Side-chain changes in a minibinder against a YdhG-like domain-containing protein

How do you cover a surface that mixes aromatic rings with positive charge? That was the problem posed by this site on a YdhG-like domain-containing protein, where tyrosines lay among lysines and arginines, and any polar group stripped of water would need a new partner. The binding effects you will hear about were predictions, made by evaluating computer-built interfaces, so neither structures nor outcomes were measured.

Here is the target: MRSNQTTPPNIDQYIAGFPVEVQALLQKIRMTIHQAAPGAEETISYQIPAFTLKGSYLIYFAAYKKHIGLYPAPRGSEEFKEELSAYAGGKGTVQFPLDKPIPLGLIKRIVKFRIKKNRERAEAGAKKKSSAKAKRRSNTK

And here is the starting binder, of 93 residues: GLALEKLVNAPYPSPKALIDTLYELVVKIGKVVSKDNDNYARAMHALMDFRDDEDATVSEEERAIRDAVKAIREIVAEHPAAEKVLEEFVASQ

This is the structural model for those sequences.
Amino acid sequence: MRSNQTTPPNIDQYIAGFPVEVQALLQKIRMTIHQAAPGAEETISYQIPAFTLKGSYLIYFAAYKKHIGLYPAPRGSEEFKEELSAYAGGKGTVQFPLDKPIPLGLIKRIVKFRIKKNRERAEAGAKKKSSAKAKRRSNTK
Amino acid sequence: GLALEKLVNAPYPSPKALIDTLYELVVKIGKVVSKDNDNYARAMHALMDFRDDEDATVSEEERAIRDAVKAIREIVAEHPAAEKVLEEFVASQ
Repeated sequence: MRSNQTTPPNIDQYIAGFPVEVQALLQKIRMTIHQAAPGAEETISYQIPAFTLKGSYLIYFAAYKKHIGLYPAPRGSEEFKEELSAYAGGKGTVQFPLDKPIPLGLIKRIVKFRIKKNRERAEAGAKKKSSAKAKRRSNTK
Repeated sequence: GLALEKLVNAPYPSPKALIDTLYELVVKIGKVVSKDNDNYARAMHALMDFRDDEDATVSEEERAIRDAVKAIREIVAEHPAAEKVLEEFVASQ
């Protein structure tokens, strides 16, 4: 148990734990997310940087020895499938090597896709509630 | 080891429940293992694949479990502090 392995309270403290060159990359990713998602709020979740928008989780990122992990990665989307195939990772993860330029434009597009997906999910939930309410009113009379 | 096998083979209501349990374990391991550990990254990636995936199949979830368990087993084999965390975690379940 090493005493310096505590959960960072915020993204600033998370970033401060890395070498200076990695800190600069992490700050660029952080700012790119804010640009793509005005109003996003920062938090720490799973001991890594996370962003919420309108109460829903939007995106996570973390630095590792040789790469940056970004979650969730939309590998199942036709929009991103071919482009993401250039990067290691699983169905919902992508790894951006630290020894290559970080694709900030792609990250921005992924964040915007996440906003759209979250909005669609919220709309589907509202439709389900409206349908259930209509059915309930019909049944009571 | 034996502790990890006991944890994985316990009864769970779903593969997602085991994934959530393994996530809790990996978070605790992360407090005693360097963030630079390759197997820590592999465990995180396996478990994060399904963070927001409501449509994952059972087969996909089972593969994520296998990948995470493999990575955890390798961490524990290399790090006595992580083995102790695992044993304490399993005892608390």

Each variant came from the best binder so far, which I will call the parent, and was compared with it.

1. We begin in helix 3 with p.Met48Val, where the methionine had rested against target Tyr60 and Tyr71. The result was a large predicted loss. No reliable pose emerged, but a short, branched valine probably could not reach those rings.

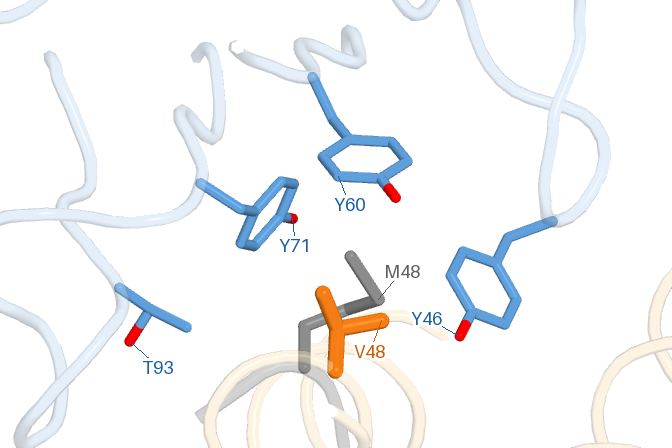
The change p.Met48Val, overlaid on the parent's pose, with the old side chain gray, the new one orange and target Tyr46, Tyr60, Tyr71 and Thr93 blue. Only one of the repeated predictions is pictured each time, with dashes for its possible hydrogen bonds; the description keeps to bonds found in a majority of the models.

2. Next, p.Met44Arg in helix 3 was paired with p.Glu60His in helix 4. The methionine had touched target Tyr64, and the glutamate had formed a salt bridge with target Lys91. Predicted affinity decreased sharply, and the binder could not be placed with confidence. Both changes made it more positive against a basic site, though either might have been responsible.

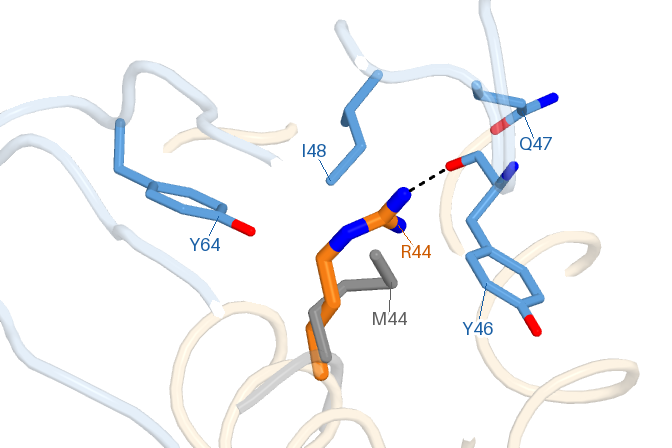
The change p.Met44Arg beside target Tyr46, Gln47, Ile48 and Tyr64.

3. With p.Asp49Leu, helix 3 exchanged an aspartate that had hydrogen-bonded to the backbone of target Lys91, Gly92 and Thr93, and to the Thr93 side chain. This was predicted to be severely damaging. There was no dependable pose to inspect, but a leucine side chain cannot accept hydrogen bonds, which likely left that loop without a partner.

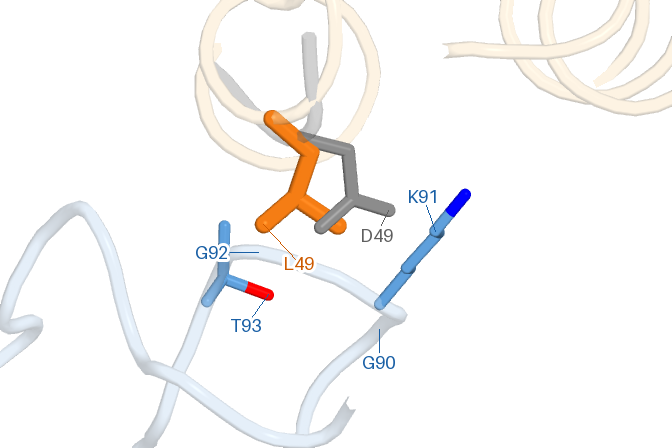
The change p.Asp49Leu, overlaid on the parent's pose, at target Gly90 to Thr93.

4. The same aspartate was replaced in p.Asp49Tyr, together with p.Ala41Trp, whose helix 3 alanine had sat against target Tyr64. The pair was computed to be highly unfavorable and gave no convincing pose. Either bulky ring may have crowded the interface, and the carboxylate was again missing.

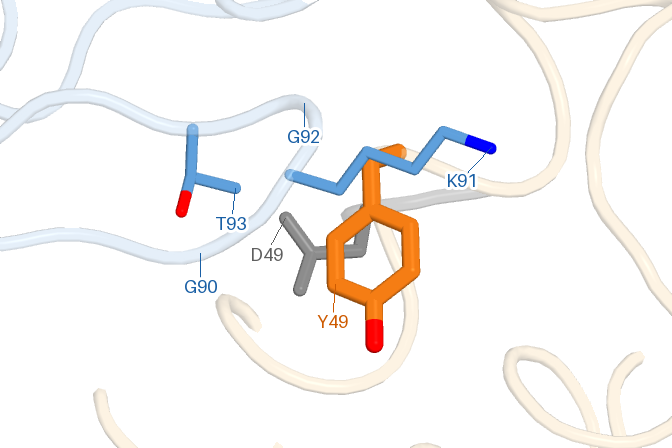
The change p.Asp49Tyr, overlaid on the parent's pose, at target Gly90 to Thr93.

5. In the loop after helix 3, p.Asp52Asn altered the salt-bridge partner of target Arg114. Predicted affinity decreased, and the pose became uncertain. Asparagine has nearly the same shape as aspartate, so the charge was probably what mattered.

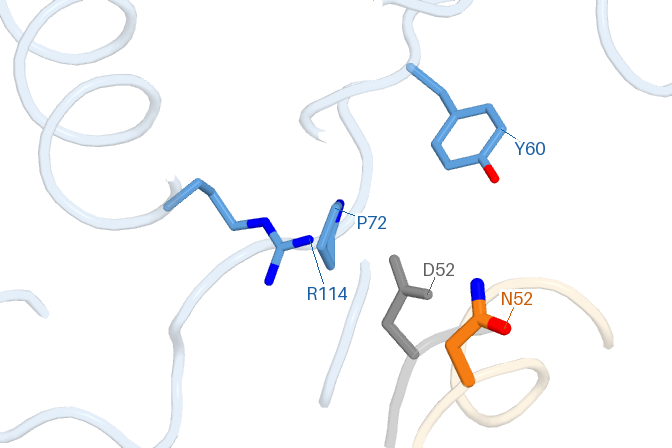
The change p.Asp52Asn near target Tyr60, Pro72 and Arg114.

6. Now consider p.Tyr23Lys with p.Met48Ile. The helix 2 tyrosine had lain against target Tyr46 and hydrogen-bonded to its backbone, while the methionine had met target Tyr60 and Tyr71. A large predicted loss followed, with no trustworthy pose. Isoleucine may have fitted as poorly as valine, but the lysine's share could not be separated.

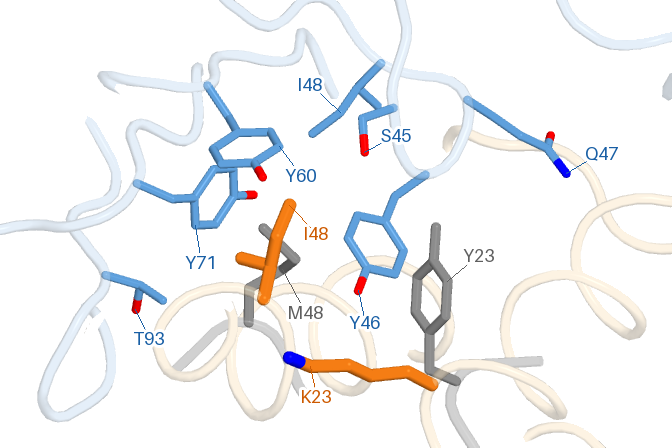
The changes p.Met48Ile and p.Tyr23Lys among target residues including Tyr46, Tyr60 and Tyr71.

7. That tyrosine, the partner of target Tyr46, was also replaced in p.Tyr23Leu, alongside p.Lys35Pro at a loop lysine that had grazed target Gln5 and Tyr64. Predicted affinity increased greatly, and this variant became the parent. Leucine kept the packing on target Tyr46 without the hydrogen bond, and proline brushed the target's N-terminus and Ala63 to Lys65. Binder Asp36 and Asp52 gained contact with target Met1 and Pro72, respectively. Proline may have stiffened the loop helpfully, but neither change was tested alone.

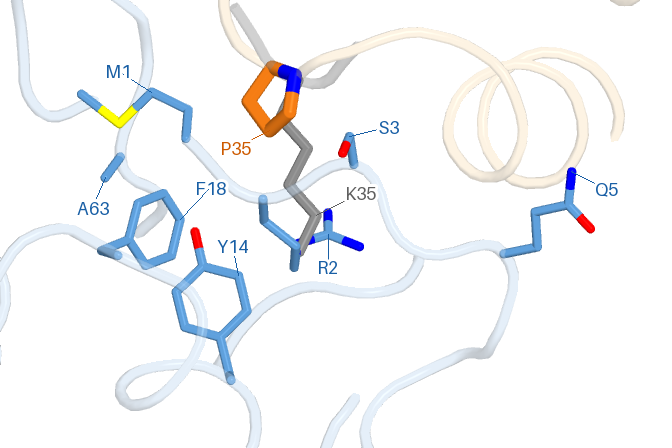
The change p.Lys35Pro with target residues including Met1, Arg2, Phe18 and Ala63.

8. Just after helix 3, p.Arg51Leu replaced an arginine that had leaned on target Tyr46 and hydrogen-bonded to it. The change was predicted to be advantageous and was carried forward. Leucine touched both target Tyr46 and Tyr60, although binder Met44, Asp49 and Phe50 gave up some contact. A neutral, greasy side chain plausibly suited these rings better.

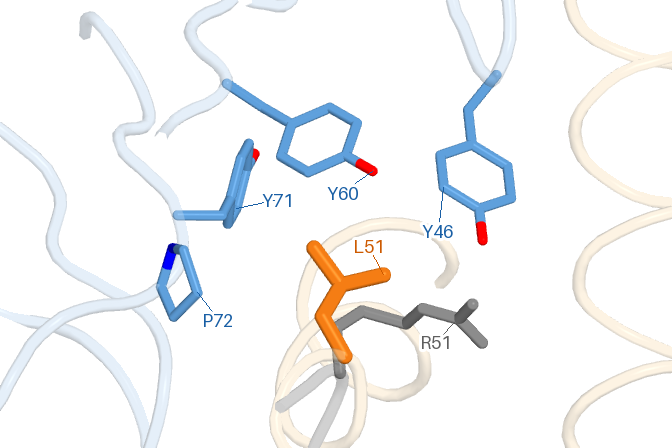
The change p.Arg51Leu among target Tyr46, Tyr60, Tyr71 and Pro72.

9. In helix 3, p.Asp38Lys reversed the charge of a residue that had only skimmed target Lys65. It was computed to be strongly unfavorable. The new lysine found no lasting partner, and binder His45 lost its packing against target His67. Repulsion from Lys65 was a likely cause, since charges act without touching.

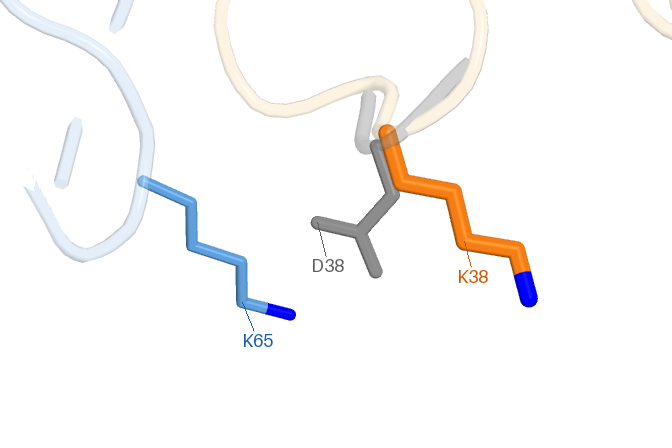
The change p.Asp38Lys near target Lys65.

10. In helix 2, p.Lys31Leu replaced a lysine lying against target Gln47. This was predicted to be tolerated, with no clear gain, and the parent stayed. Leucine kept that contact and reached target Thr6, while binder Glu54 lost its packing on target Arg121, so the effects may have cancelled.

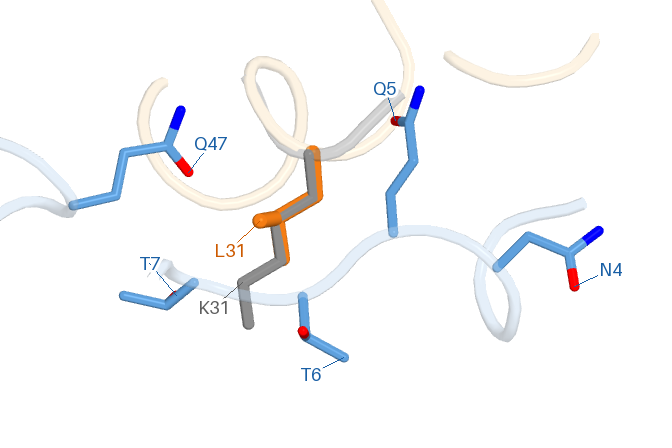
The change p.Lys31Leu beside target Asn4 to Thr7 and Gln47.

11. Then came p.Pro35Val with p.Asp49Thr. The proline had by now settled against target Arg2 and Phe18, and the aspartate still held the target's Gly90 to Thr93 loop. Predicted affinity decreased steeply. Valine retained only Arg2, threonine scarcely reached the loop, and binder Asp52 lost its contact with target Pro72 and its salt bridge to Arg121. I would suspect the missing aspartate hydrogen bonds, though valine may have contributed.

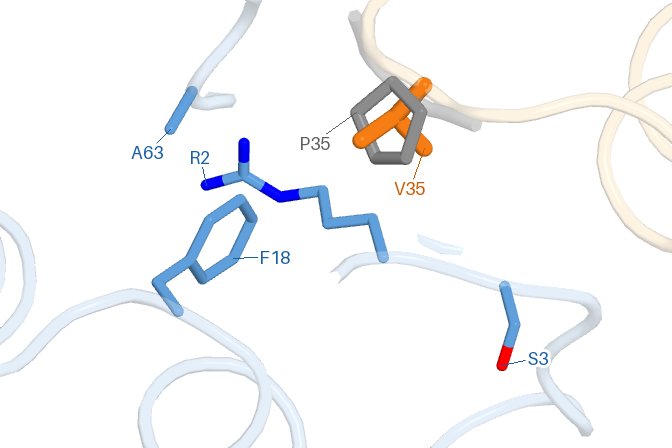
The change p.Pro35Val with target Arg2, Ser3, Phe18 and Ala63.

12. Another variant combined p.Asp49Glu, facing that same target loop, with p.Asp36Pro, where a loop aspartate had touched target Lys65 and formed a salt bridge with Arg2. Together they brought a predicted loss. Glutamate kept most of the hydrogen bonds but missed the target Thr93 backbone, and proline gave up the salt bridge. The longer acid perhaps fitted less exactly, but either change could explain the result.

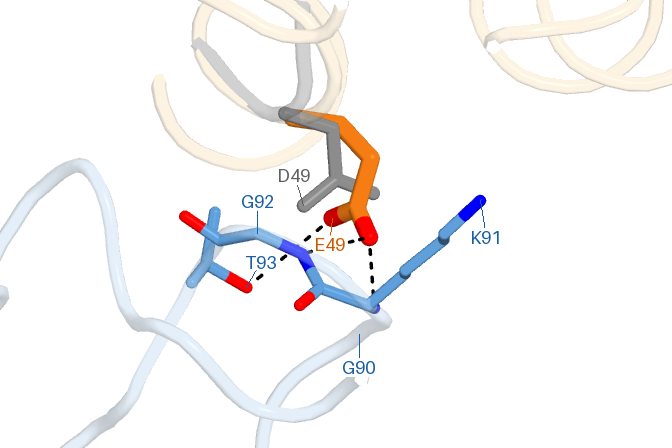
The change p.Asp49Glu at target Gly90 to Thr93.

13. With p.Asp55Lys, the charge was reversed at a loop position in faint contact with target Lys91. Predicted affinity was essentially unchanged, and the parent was retained. A backbone hydrogen bond to Lys91 appeared, possibly offset as binder Met48 and Glu54 let go of target Tyr60 and Arg121, respectively.

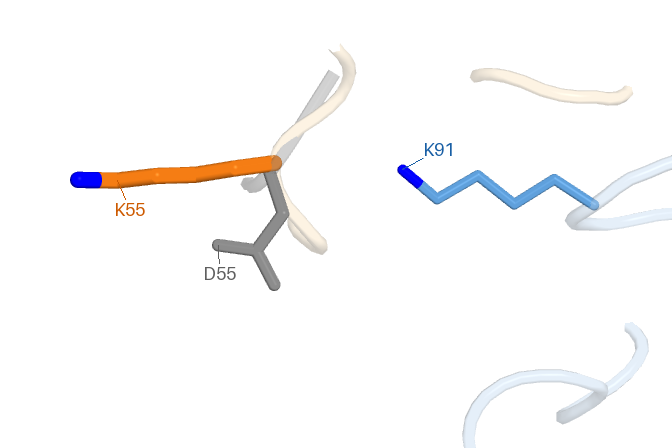
The change p.Asp55Lys near target Lys91.

14. Back in helix 2, p.Val27Gly removed a side chain that had rested on target Tyr46. The outcome was a predicted gain, making this the parent. Glycine itself hardly met the target, but binder Asp20 and Glu24 now lay against Tyr46, with Asp20 also hydrogen-bonding to it. Binder Pro35, Met48 and Asp49 lost some packing. Removing bulk may have let the helix settle closer around the ring.

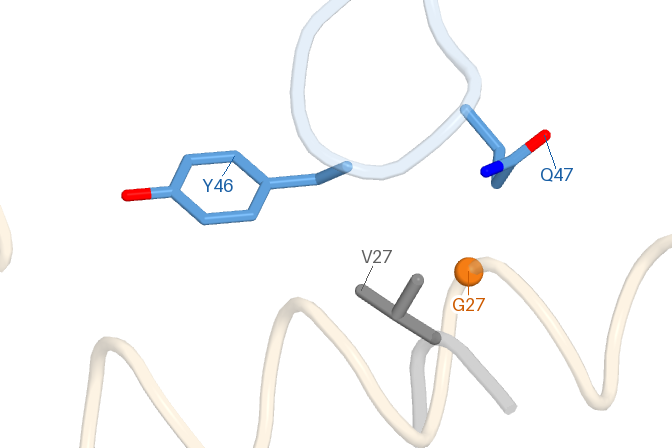
The change p.Val27Gly beside target Tyr46 and Gln47.

15. A turn away, p.Glu24Arg replaced the glutamate touching target Tyr46. It was computed to be roughly neutral and was not kept. Arginine made the same contact, suggesting that the hydrocarbon stem mattered more than the charge.

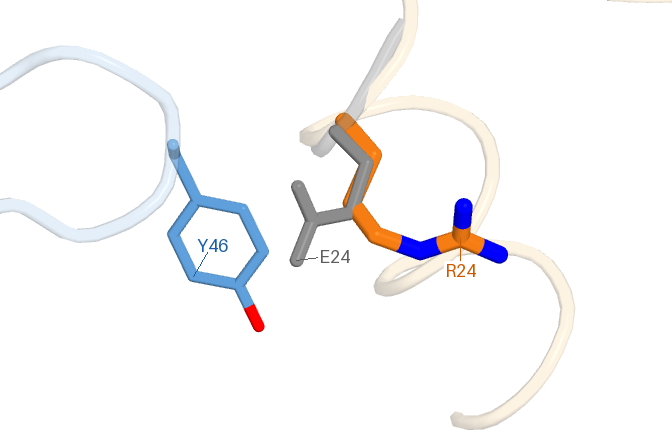
The change p.Glu24Arg beside target Tyr46.

16. Next door, p.Leu23Thr put a smaller, more polar residue where leucine had met target Tyr46. This was predicted to be tolerated, without clear benefit, so the parent stood. Threonine still touched the ring, although binder Asp20 stopped packing there. A modest side chain apparently sufficed.

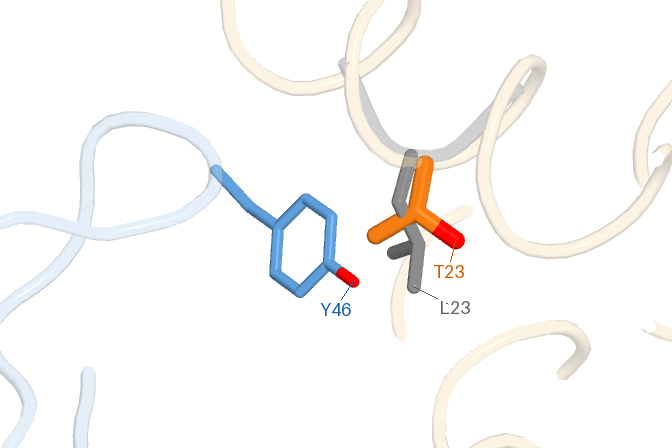
The change p.Leu23Thr beside target Tyr46.

The best design overall was therefore variant 14, carrying p.Tyr23Leu, p.Val27Gly, p.Lys35Pro and p.Arg51Leu. It showed a large predicted gain over the start, with a confidently modelled interface.

Here is its sequence: GLALEKLVNAPYPSPKALIDTLLELVGKIGKVVSPDNDNYARAMHALMDFLDDEDATVSEEERAIRDAVKAIREIVAEHPAAEKVLEEFVASQ

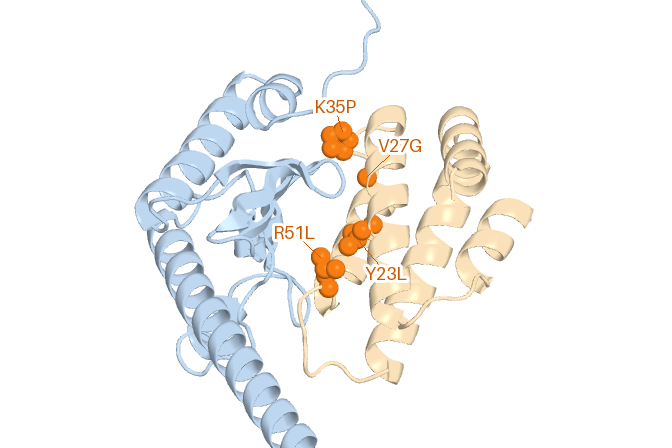
The whole final complex, with the target pale blue, the binder pale orange and side chains differing from the start as orange spheres.

So what did this target want? The predictions favored a helix 3 laid across the target's tyrosines, with binder Met48 reaching target Tyr60 and Tyr71, and leucine at nearby position 51. Binder Tyr40, Ala41 and Met44 covered target Tyr64, and binder His45 hydrogen-bonded to target His67 and Tyr71, although none of these was tested alone. Around that core they favored aspartates: at binder position 49 for the target's loop backbone, at 52 for its arginines, and at 38 for its Lys65, a salt bridge in the final model.

Facing target Tyr46, they favored glycine over valine at binder position 27 and allowed some latitude at 23 and 24. Binder Leu23 and Pro35 earned support only as a pair. What they argued against was short, branched residues at binder position 48, giving up aspartate at 49 or 52, and a positive charge at 38, even though charge reversal was tolerated at 24 and 55.